Reading a nanobody interface, swap by swap

The target is a helix-hairpin-helix domain-containing protein from Microvirga: MPSPKWERIGGPIRGLRLPFQAWEALRQEGITSLDRLRAMADQIHTLPGIGPKTAQLIREELARATPSKEPPSGKE

The starting binder is a nanobody: EVQLVESGGGLVEAGGSLRLSCVASGLTLSTSSIAWFRQVPGQEREFVSHIDARTGDTYYADSVKGRFTISRDNAKNAMYLQMNELKPDDTAVYYCAAMRIDPGVTDYLDSEVFWGQGTQVTVSS

Predicted complex (target, then binder):
């Protein structure tokens, strides 16, 4: 299993961790919000700078970062 | 050899100001993707600010918006971060980062990212 050459870091979209290169590709295309990124997810591989590797990382991170909150257990 | 060297960190009281510098050699910042990040020990690096080399548009993390200003001086091959109204929560090591944008690269994961060694900013309460 090859070691990744990149470190996952925080970026303009809060809650996501992606390599710096992925953040740059998204920024170049004006994708700096979670809503915009989710809307483009199925087509993200069509954007300049986003090849198969970057597209897979973006989709995996979107799935991982999807909020999955149970309501707090309320006691009264 | 690419080098990014940060400077300007230090100890400052809350409410104070600092200006960070990042000077590059072996890489032209005006044609690179450049940004500031910061890291608190035990935490992952977090985005602070970015300037678009082509448009000059600036971007800021919500936690610093209105207090920090990113700028550049292409003649000096330098990037700056003016930090005003500093808070204890701004205490971190600050890094500049750059990625050279190569015209033939179709997947940016094949591009190399360069990081500086970091400069410590400490904000006392």
């Amino acid at each position: 299993m090859p070691s990744p050459k990149w470190e996952r870091i925080g970026g303009p979209i809060r809650g996501l961790r992606l390599p710096f290169q992925a953040w740059e590709a998204l920024r170049q295309e004006g994708i700096t919000s979670l809503d915009r990124l989710r809307a483009m997810a199925d087509q993200i591989h069509t954007l300049p700078g986003i090849g198969p590797k970057t597209a897979q990382l973006i989709r995996e991170e979107l799935a991982r970062a999807t909020p999955s909150k149970e309501p707090p257990s309320g006691k009264e | 050899e690419v080098q990014l060297v940060e400077s300007g960190g230090g100890l400052v009281e809350a409410g104070g100001s600092l200006r960070l510098s990042c000077v590059a050699s072996g890489l032209t910042l005006s044609t690179s993707s450049i940004a500031w990040f910061r890291q608190v020990p035990g935490q992952e690096r977090e985005f602070v600010s970015h300037i678009d080399a082509r448009t000059g548009d600036t971007y800021y993390a919500d936690s610093v918006k209105g207090r920090f200003t990113i700028s550049r001086d292409n003649a000096k091959n330098a990037m700056y971060l003016q930090m005003n109204e500093l808070k204890p929560d701004d205490t971190a090591v600050y890094y500049c980062a750059a990625m050279r944008i190569d015209p033939g690269v179709t997947d940016y994961l094949d591009s190399e990212v360069f990081w500086g060694q970091g400069t410590q900013v400490t904000v006392s309460s």

Numbering runs sequentially along each chain, not by an antibody scheme. All structures and binding outcomes here are computed, not measured.

The site centres on a target helix bearing F20, Q21, E24, R27 and Q28. It also takes in a loop carrying W6 and I9, and a turn at G49 to G51 leading into the helix of K53 and T54. The binder meets it with all three CDR loops and some framework residues.

Should you expect Y108→F in CDR3 to boost binding? No, expect about the same. Both rings lie against target Q21, E24, A25 and Q28, and the backbone still hydrogen-bonds to target G49. Removing the hydroxyl costs a hydrogen bond to Q28, which therefore seems dispensable. The starting design stays.

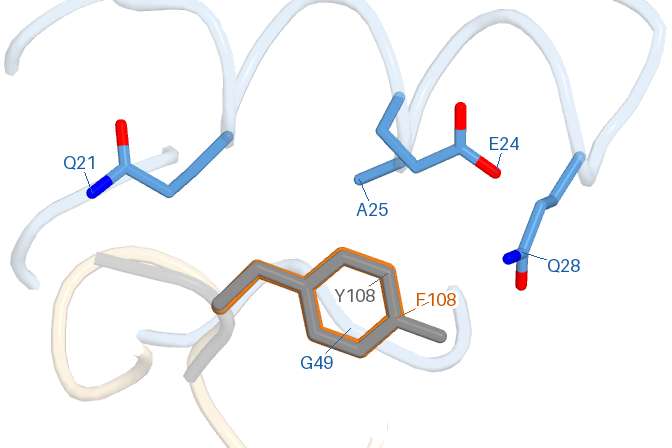
Y108→F beside target Q21, E24, A25, Q28 and G49, with the old side chain gray, the new one orange and target residues blue. Each close-up shows one of several predicted models, with close polar atoms joined by dashes; only those that persist from model to model count as bonds in the text.

If D107→T were made in CDR3, would you call the result a stronger or weaker binder? Weaker, by prediction. Binder D107 hydrogen-bonds to target T54 and the backbone of G51 and K53, near the start of a helix, where exposed amides typically welcome a negative charge. Neutral threonine may fill that role poorly, though the variant cannot be placed reliably. Aspartate stays.

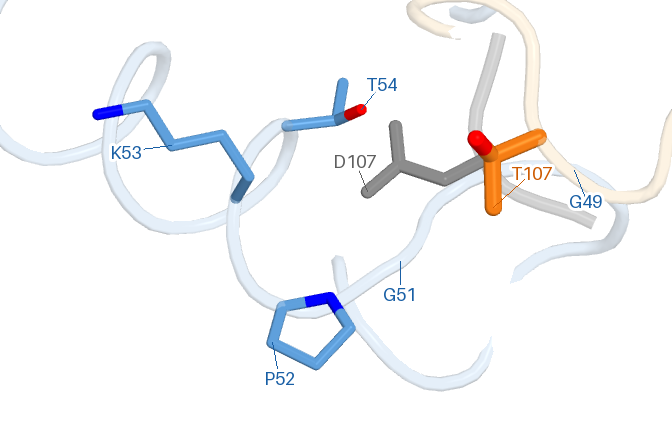
D107→T beside target G51, K53 and T54.

How would you evaluate the effect of Y108→E, L109→M and S111→T on affinity? No discernible effect is predicted. Binder E108 gives up target E24 and Q28 but holds the backbone bond to G49. M109 fills leucine's place among target W6, P19 and L57, and T111 retains the backbone bond to target Q21. Conserving these contacts may explain the tolerance. None of the swaps is kept.

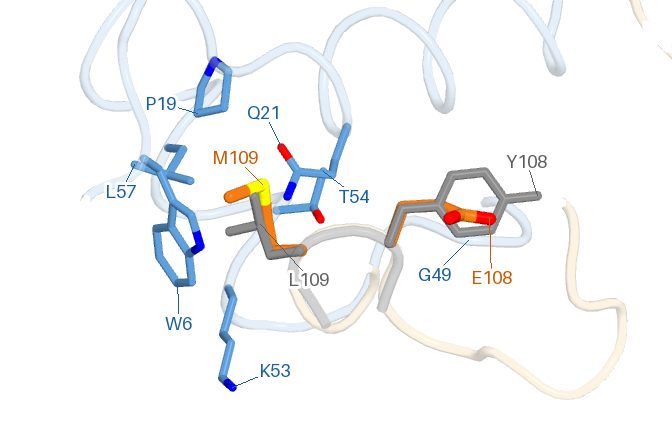
L109→M and Y108→E among target W6, P19, Q21, G49 and L57.

Assume Y59→R, D110→R and V113→I are introduced. Is binding predicted to drop? Yes, and the swaps are discarded. Originally, binder Y59 rests on target R27, D110 pairs with target K53, and V113 touches target F20 and Q21. The new arginines could face like charges, but without a dependable model of the complex, repulsion is only a guess.

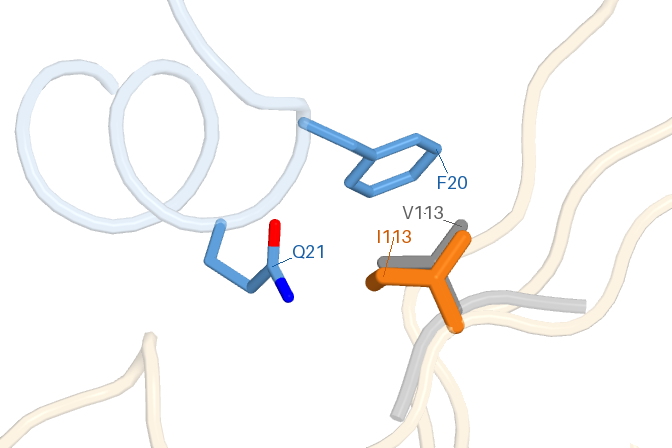
V113→I beside target F20 and Q21.

Would a variant with A97→F, A98→V and D107→S outcompete the best design so far? No, it is predicted to lose. These alanines at the base of CDR3 scarcely reach the target. Larger residues might crowd the loop, while serine lacks the carboxylate that binds near target G51. The bound arrangement is uncertain, and no single swap can be blamed.

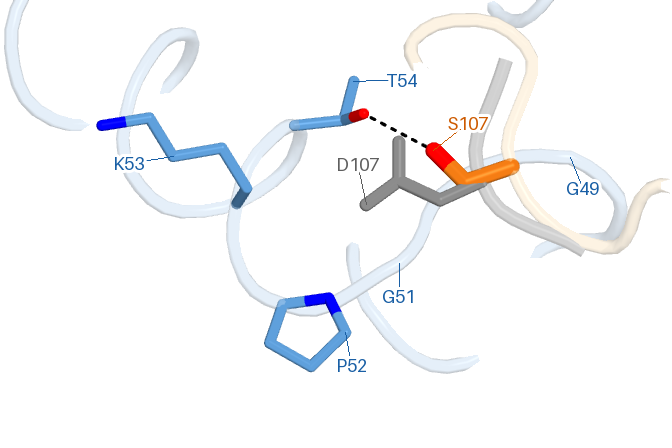
D107→S beside target G51, K53 and T54.

After M99→R in CDR3, does the binder hold the target more or less avidly? More avidly, the prediction suggests. Arginine lies along target F20, Q21 and E24 as methionine does, and adds a salt bridge to E24. Some neighbouring contacts shift, but a long stem ending in a complementary charge is the likely benefit. This becomes the best design so far.

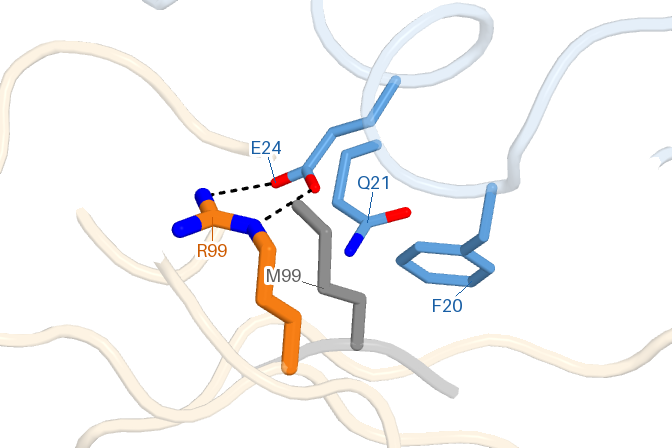
M99→R beside target F20, Q21 and E24.

With R99 in place, should you expect D107→H to boost binding? No, expect a decline. Histidine touches target G49 and G51 but makes none of aspartate's hydrogen bonds to G51, K53 and T54. Simply occupying the spot appears insufficient, and D107 remains.

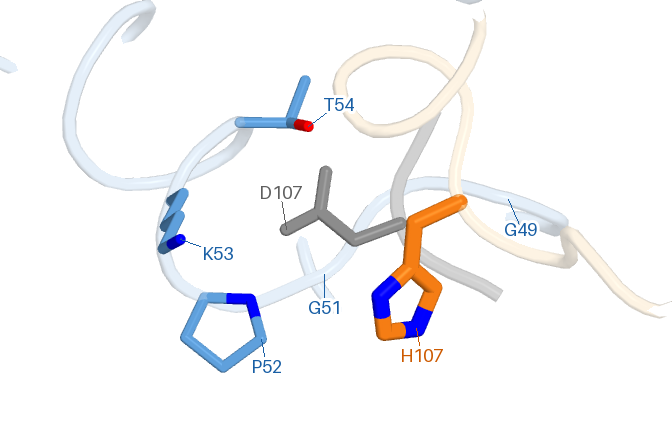
D107→H beside target G49, G51, K53 and T54.

If D52→H, D107→E and Y108→R were made, would the binder be stronger or weaker? Far weaker, as modelled, so none is kept. The swaps replace CDR2's D52, now bonded to target Q28, along with the aspartate at the target's turn and the ring against its Q21 and E24. Glutamate keeps the charge but may be too long, although the new contacts cannot be established.

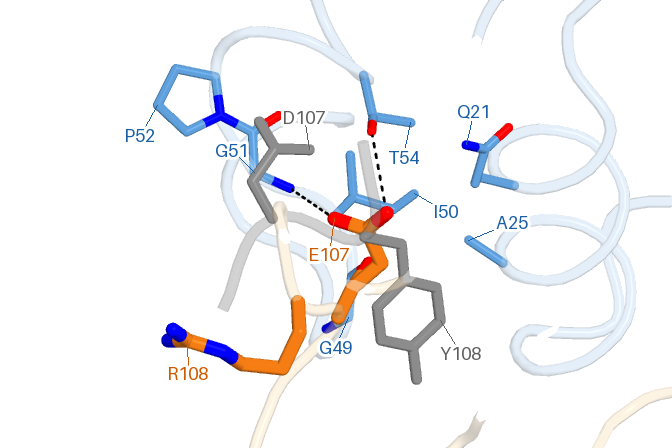
Y108→R and D107→E near target Q21, A25, G49, G51 and T54.

What does D107→L do to affinity? Predicted affinity falls sharply, and the swap is dropped. Leucine branches much like aspartate, but its side chain cannot hydrogen-bond to target G51, K53 or T54. No trustworthy placement emerges, yet the result suggests that shape cannot replace polarity here.

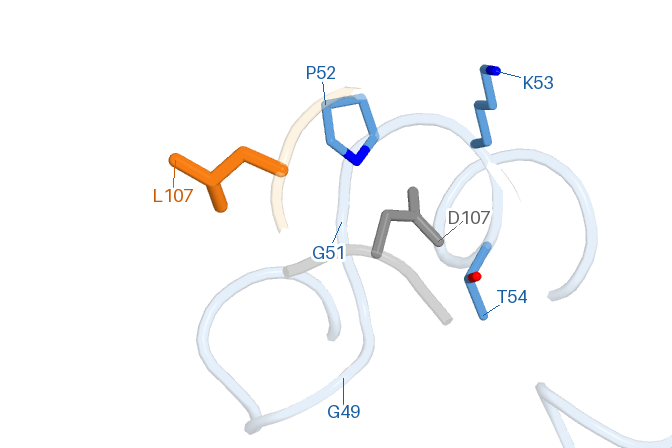
D107→L laid onto the earlier design's pose, near target G51, K53 and T54.

Assume S33→Q, D110→N and V113→I are introduced. Is binding predicted to drop? Yes, it is. In CDR1, Q33 keeps serine's hydrogen bond to target E24 and adds packing against F20 and E24. However, binder N110 loses the salt bridge to target K53, and binder I113, A97 and W115 lose touch with target F20. Those losses may outweigh the gain, and the set is left behind.

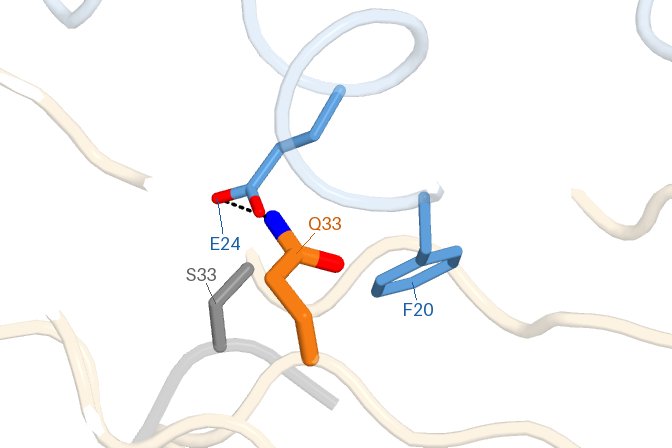
S33→Q beside target F20 and E24.

Would a variant with Y59→W, D107→H and D110→Q outcompete the best design so far? No, the computation has it losing. Binder W59 leans on target R27 as tyrosine does, but H107 again forfeits the hydrogen bonds around target G51, and Q110 lets go of target K53. Since D107→H hurts alone, it plausibly contributes here.

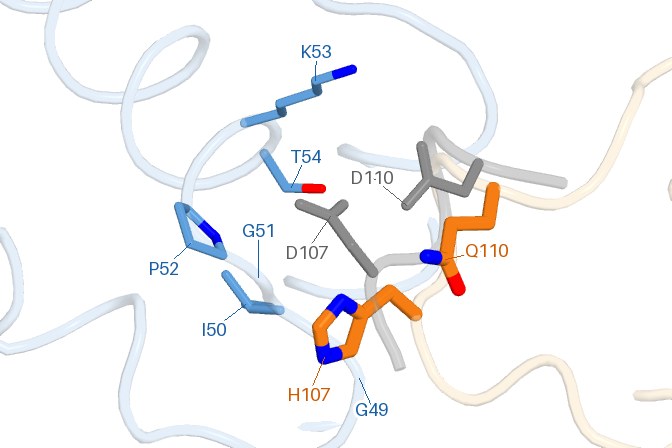
D107→H and D110→Q near target G49, G51, K53 and T54.

After D52→Y, D107→Y and L109→P, is binding more or less avid? Much less avid, by prediction, and nothing carries forward. The original residues engage target Q28, the G51 turn and the patch around W6 and L57, respectively. Tyrosine may crowd the turn and proline may distort CDR3, but the modelled complex is too uncertain to tell.

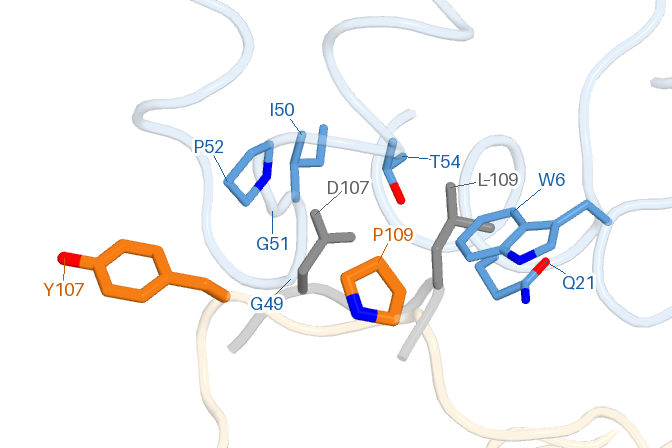
L109→P and D107→Y near target W6, Q21, G51 and T54.

Should you expect H50→Y, D107→E and L109→W to boost binding? No, expect a steep decline. In CDR2, Y50 trades a hydrogen bond with target R27 for one with E24. Binder W109 still meets target W6, P19 and L57 but loses Q21 and T54. Binder E107 only grazes the turn, suggesting that charge needs the proper reach, though this step does not isolate it. All are discarded.

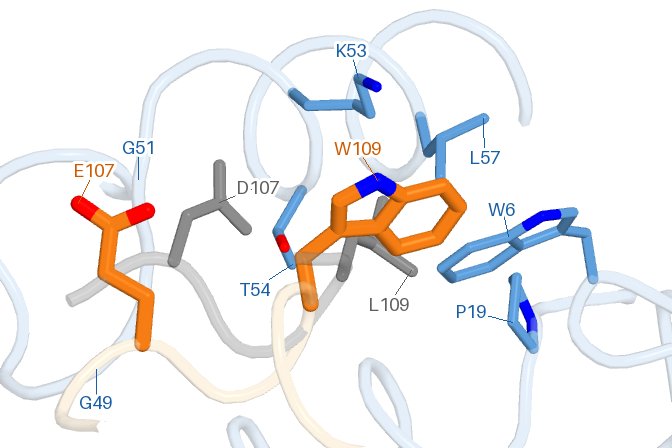
L109→W and D107→E among target W6, P19, G51, K53 and L57.

If R54→N, R99→M and Y108→K were made, would you call the binder stronger or weaker? Weaker, as computed. In CDR2, N54 just brushes target Q28, where arginine has no lasting contact. Binder K108 keeps the backbone bond to target G49 but leaves E24, and M99 gives up the salt bridge to that same glutamate. Undoing the earlier gain probably contributes, and the best design so far stands.

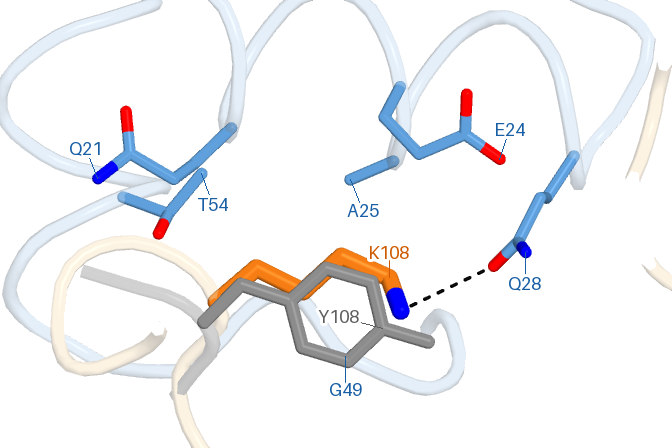
Y108→K beside target Q21, E24, A25, Q28 and G49.

How do T106→Q, D107→V and V113→I affect affinity? Computed affinity decreases greatly, so they are set aside. The binder shifts: Q106 settles against target G49 and G51, which threonine only skims, while V107 takes over Y108's contacts with target Q21 and E24. Binder I113 keeps valine's partners. CDR3 seems to slip along the site without its aspartate.

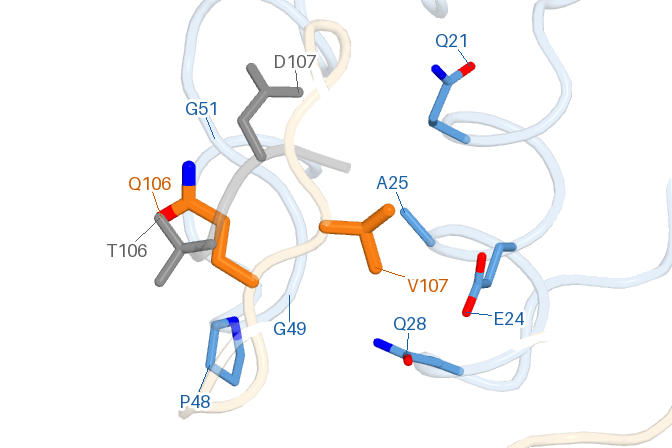
D107→V and T106→Q, with the old binder laid onto the new pose, near target Q21, E24, G49 and G51.

Assume D107→G is introduced. Is binding predicted to drop? Yes, severely. Glycine has no side chain to bond with target G51, K53 or T54, and it may loosen the loop. The variant finds no convincing position, but its result argues that bulk alone cannot explain the other losses at 107. Aspartate stays.

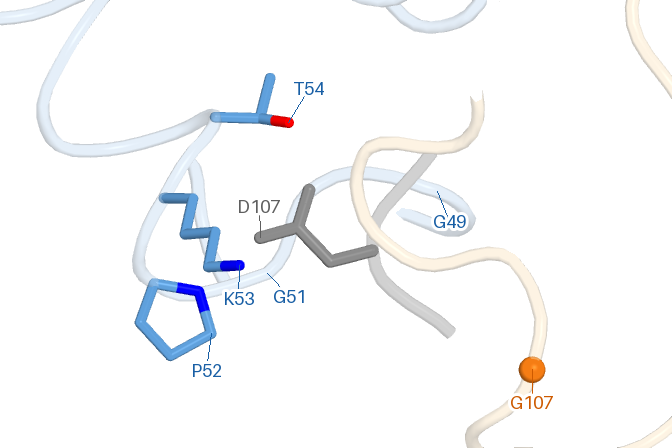
D107→G laid onto the earlier design's pose, near target G51, K53 and T54.

Would a variant with S33→Y, Y108→F and D110→Y outcompete the best design so far? Yes, by a wide predicted margin, and all three swaps are kept. Binder Y33 exchanges a hydrogen bond to target E24 for packing across F20, E24 and R27. F108 holds the ring's packing without the bond to target Q28, and Y110 leaves target K53 for W6. Framework F47 also moves from target R27 to G10, G11 and P12. Because Y108→F is about neutral in the starting design, the new tyrosines plausibly drive the gain, but neither is tested alone.

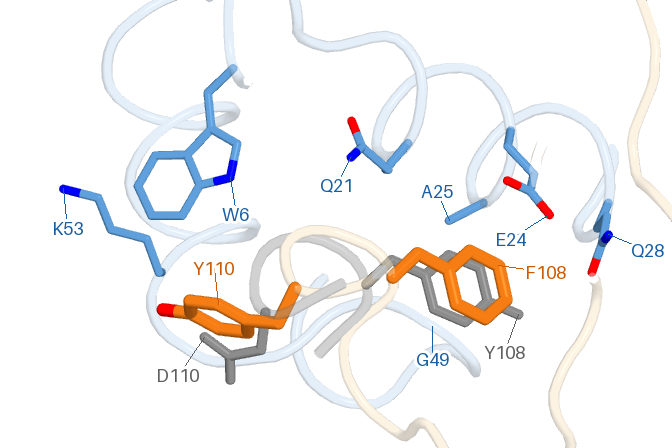
Y108→F and D110→Y among target W6, Q21, E24, G49 and K53.

The best design overall carries S33→Y, M99→R, Y108→F and D110→Y, and is predicted to bind far better than the start: EVQLVESGGGLVEAGGSLRLSCVASGLTLSTSYIAWFRQVPGQEREFVSHIDARTGDTYYADSVKGRFTISRDNAKNAMYLQMNELKPDDTAVYYCAARRIDPGVTDFLYSEVFWGQGTQVTVSS

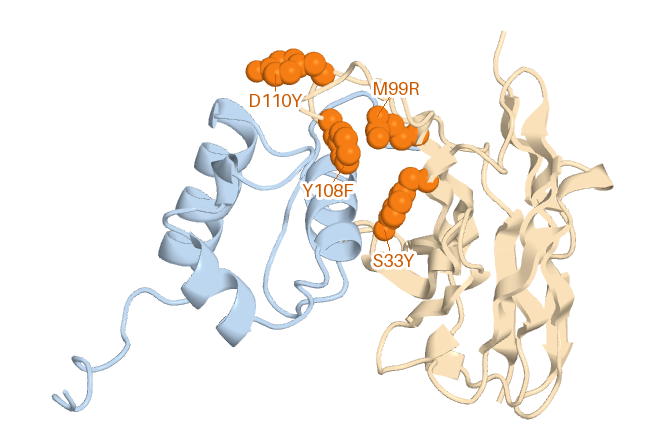
The whole final complex, with the target pale blue, the binder pale orange and side chains that differ from the start as orange spheres.

The predictions favor a binder that keeps aspartate at 107, short and charged against target G51 and T54, and offers arginine at 99 to target E24. They favor leucine at 109 against target W6, P19 and L57, with methionine tolerated. Binder position 108 is more forgiving, keeping its backbone bond to target G49 with varied side chains. Tyrosines at 33 and 110 are favored as a set with F108, laying rings against target F20 and W6. Framework F37, F47 and W115 and the salt bridge from binder E44 to target R17 support the modelled interface, though no step varies them.

Above all, the predictions argue against replacing D107. More tentatively, because these swaps come only in groups, they disfavor proline or tryptophan at 109, isoleucine at 113, and arginines facing target R27 and K53.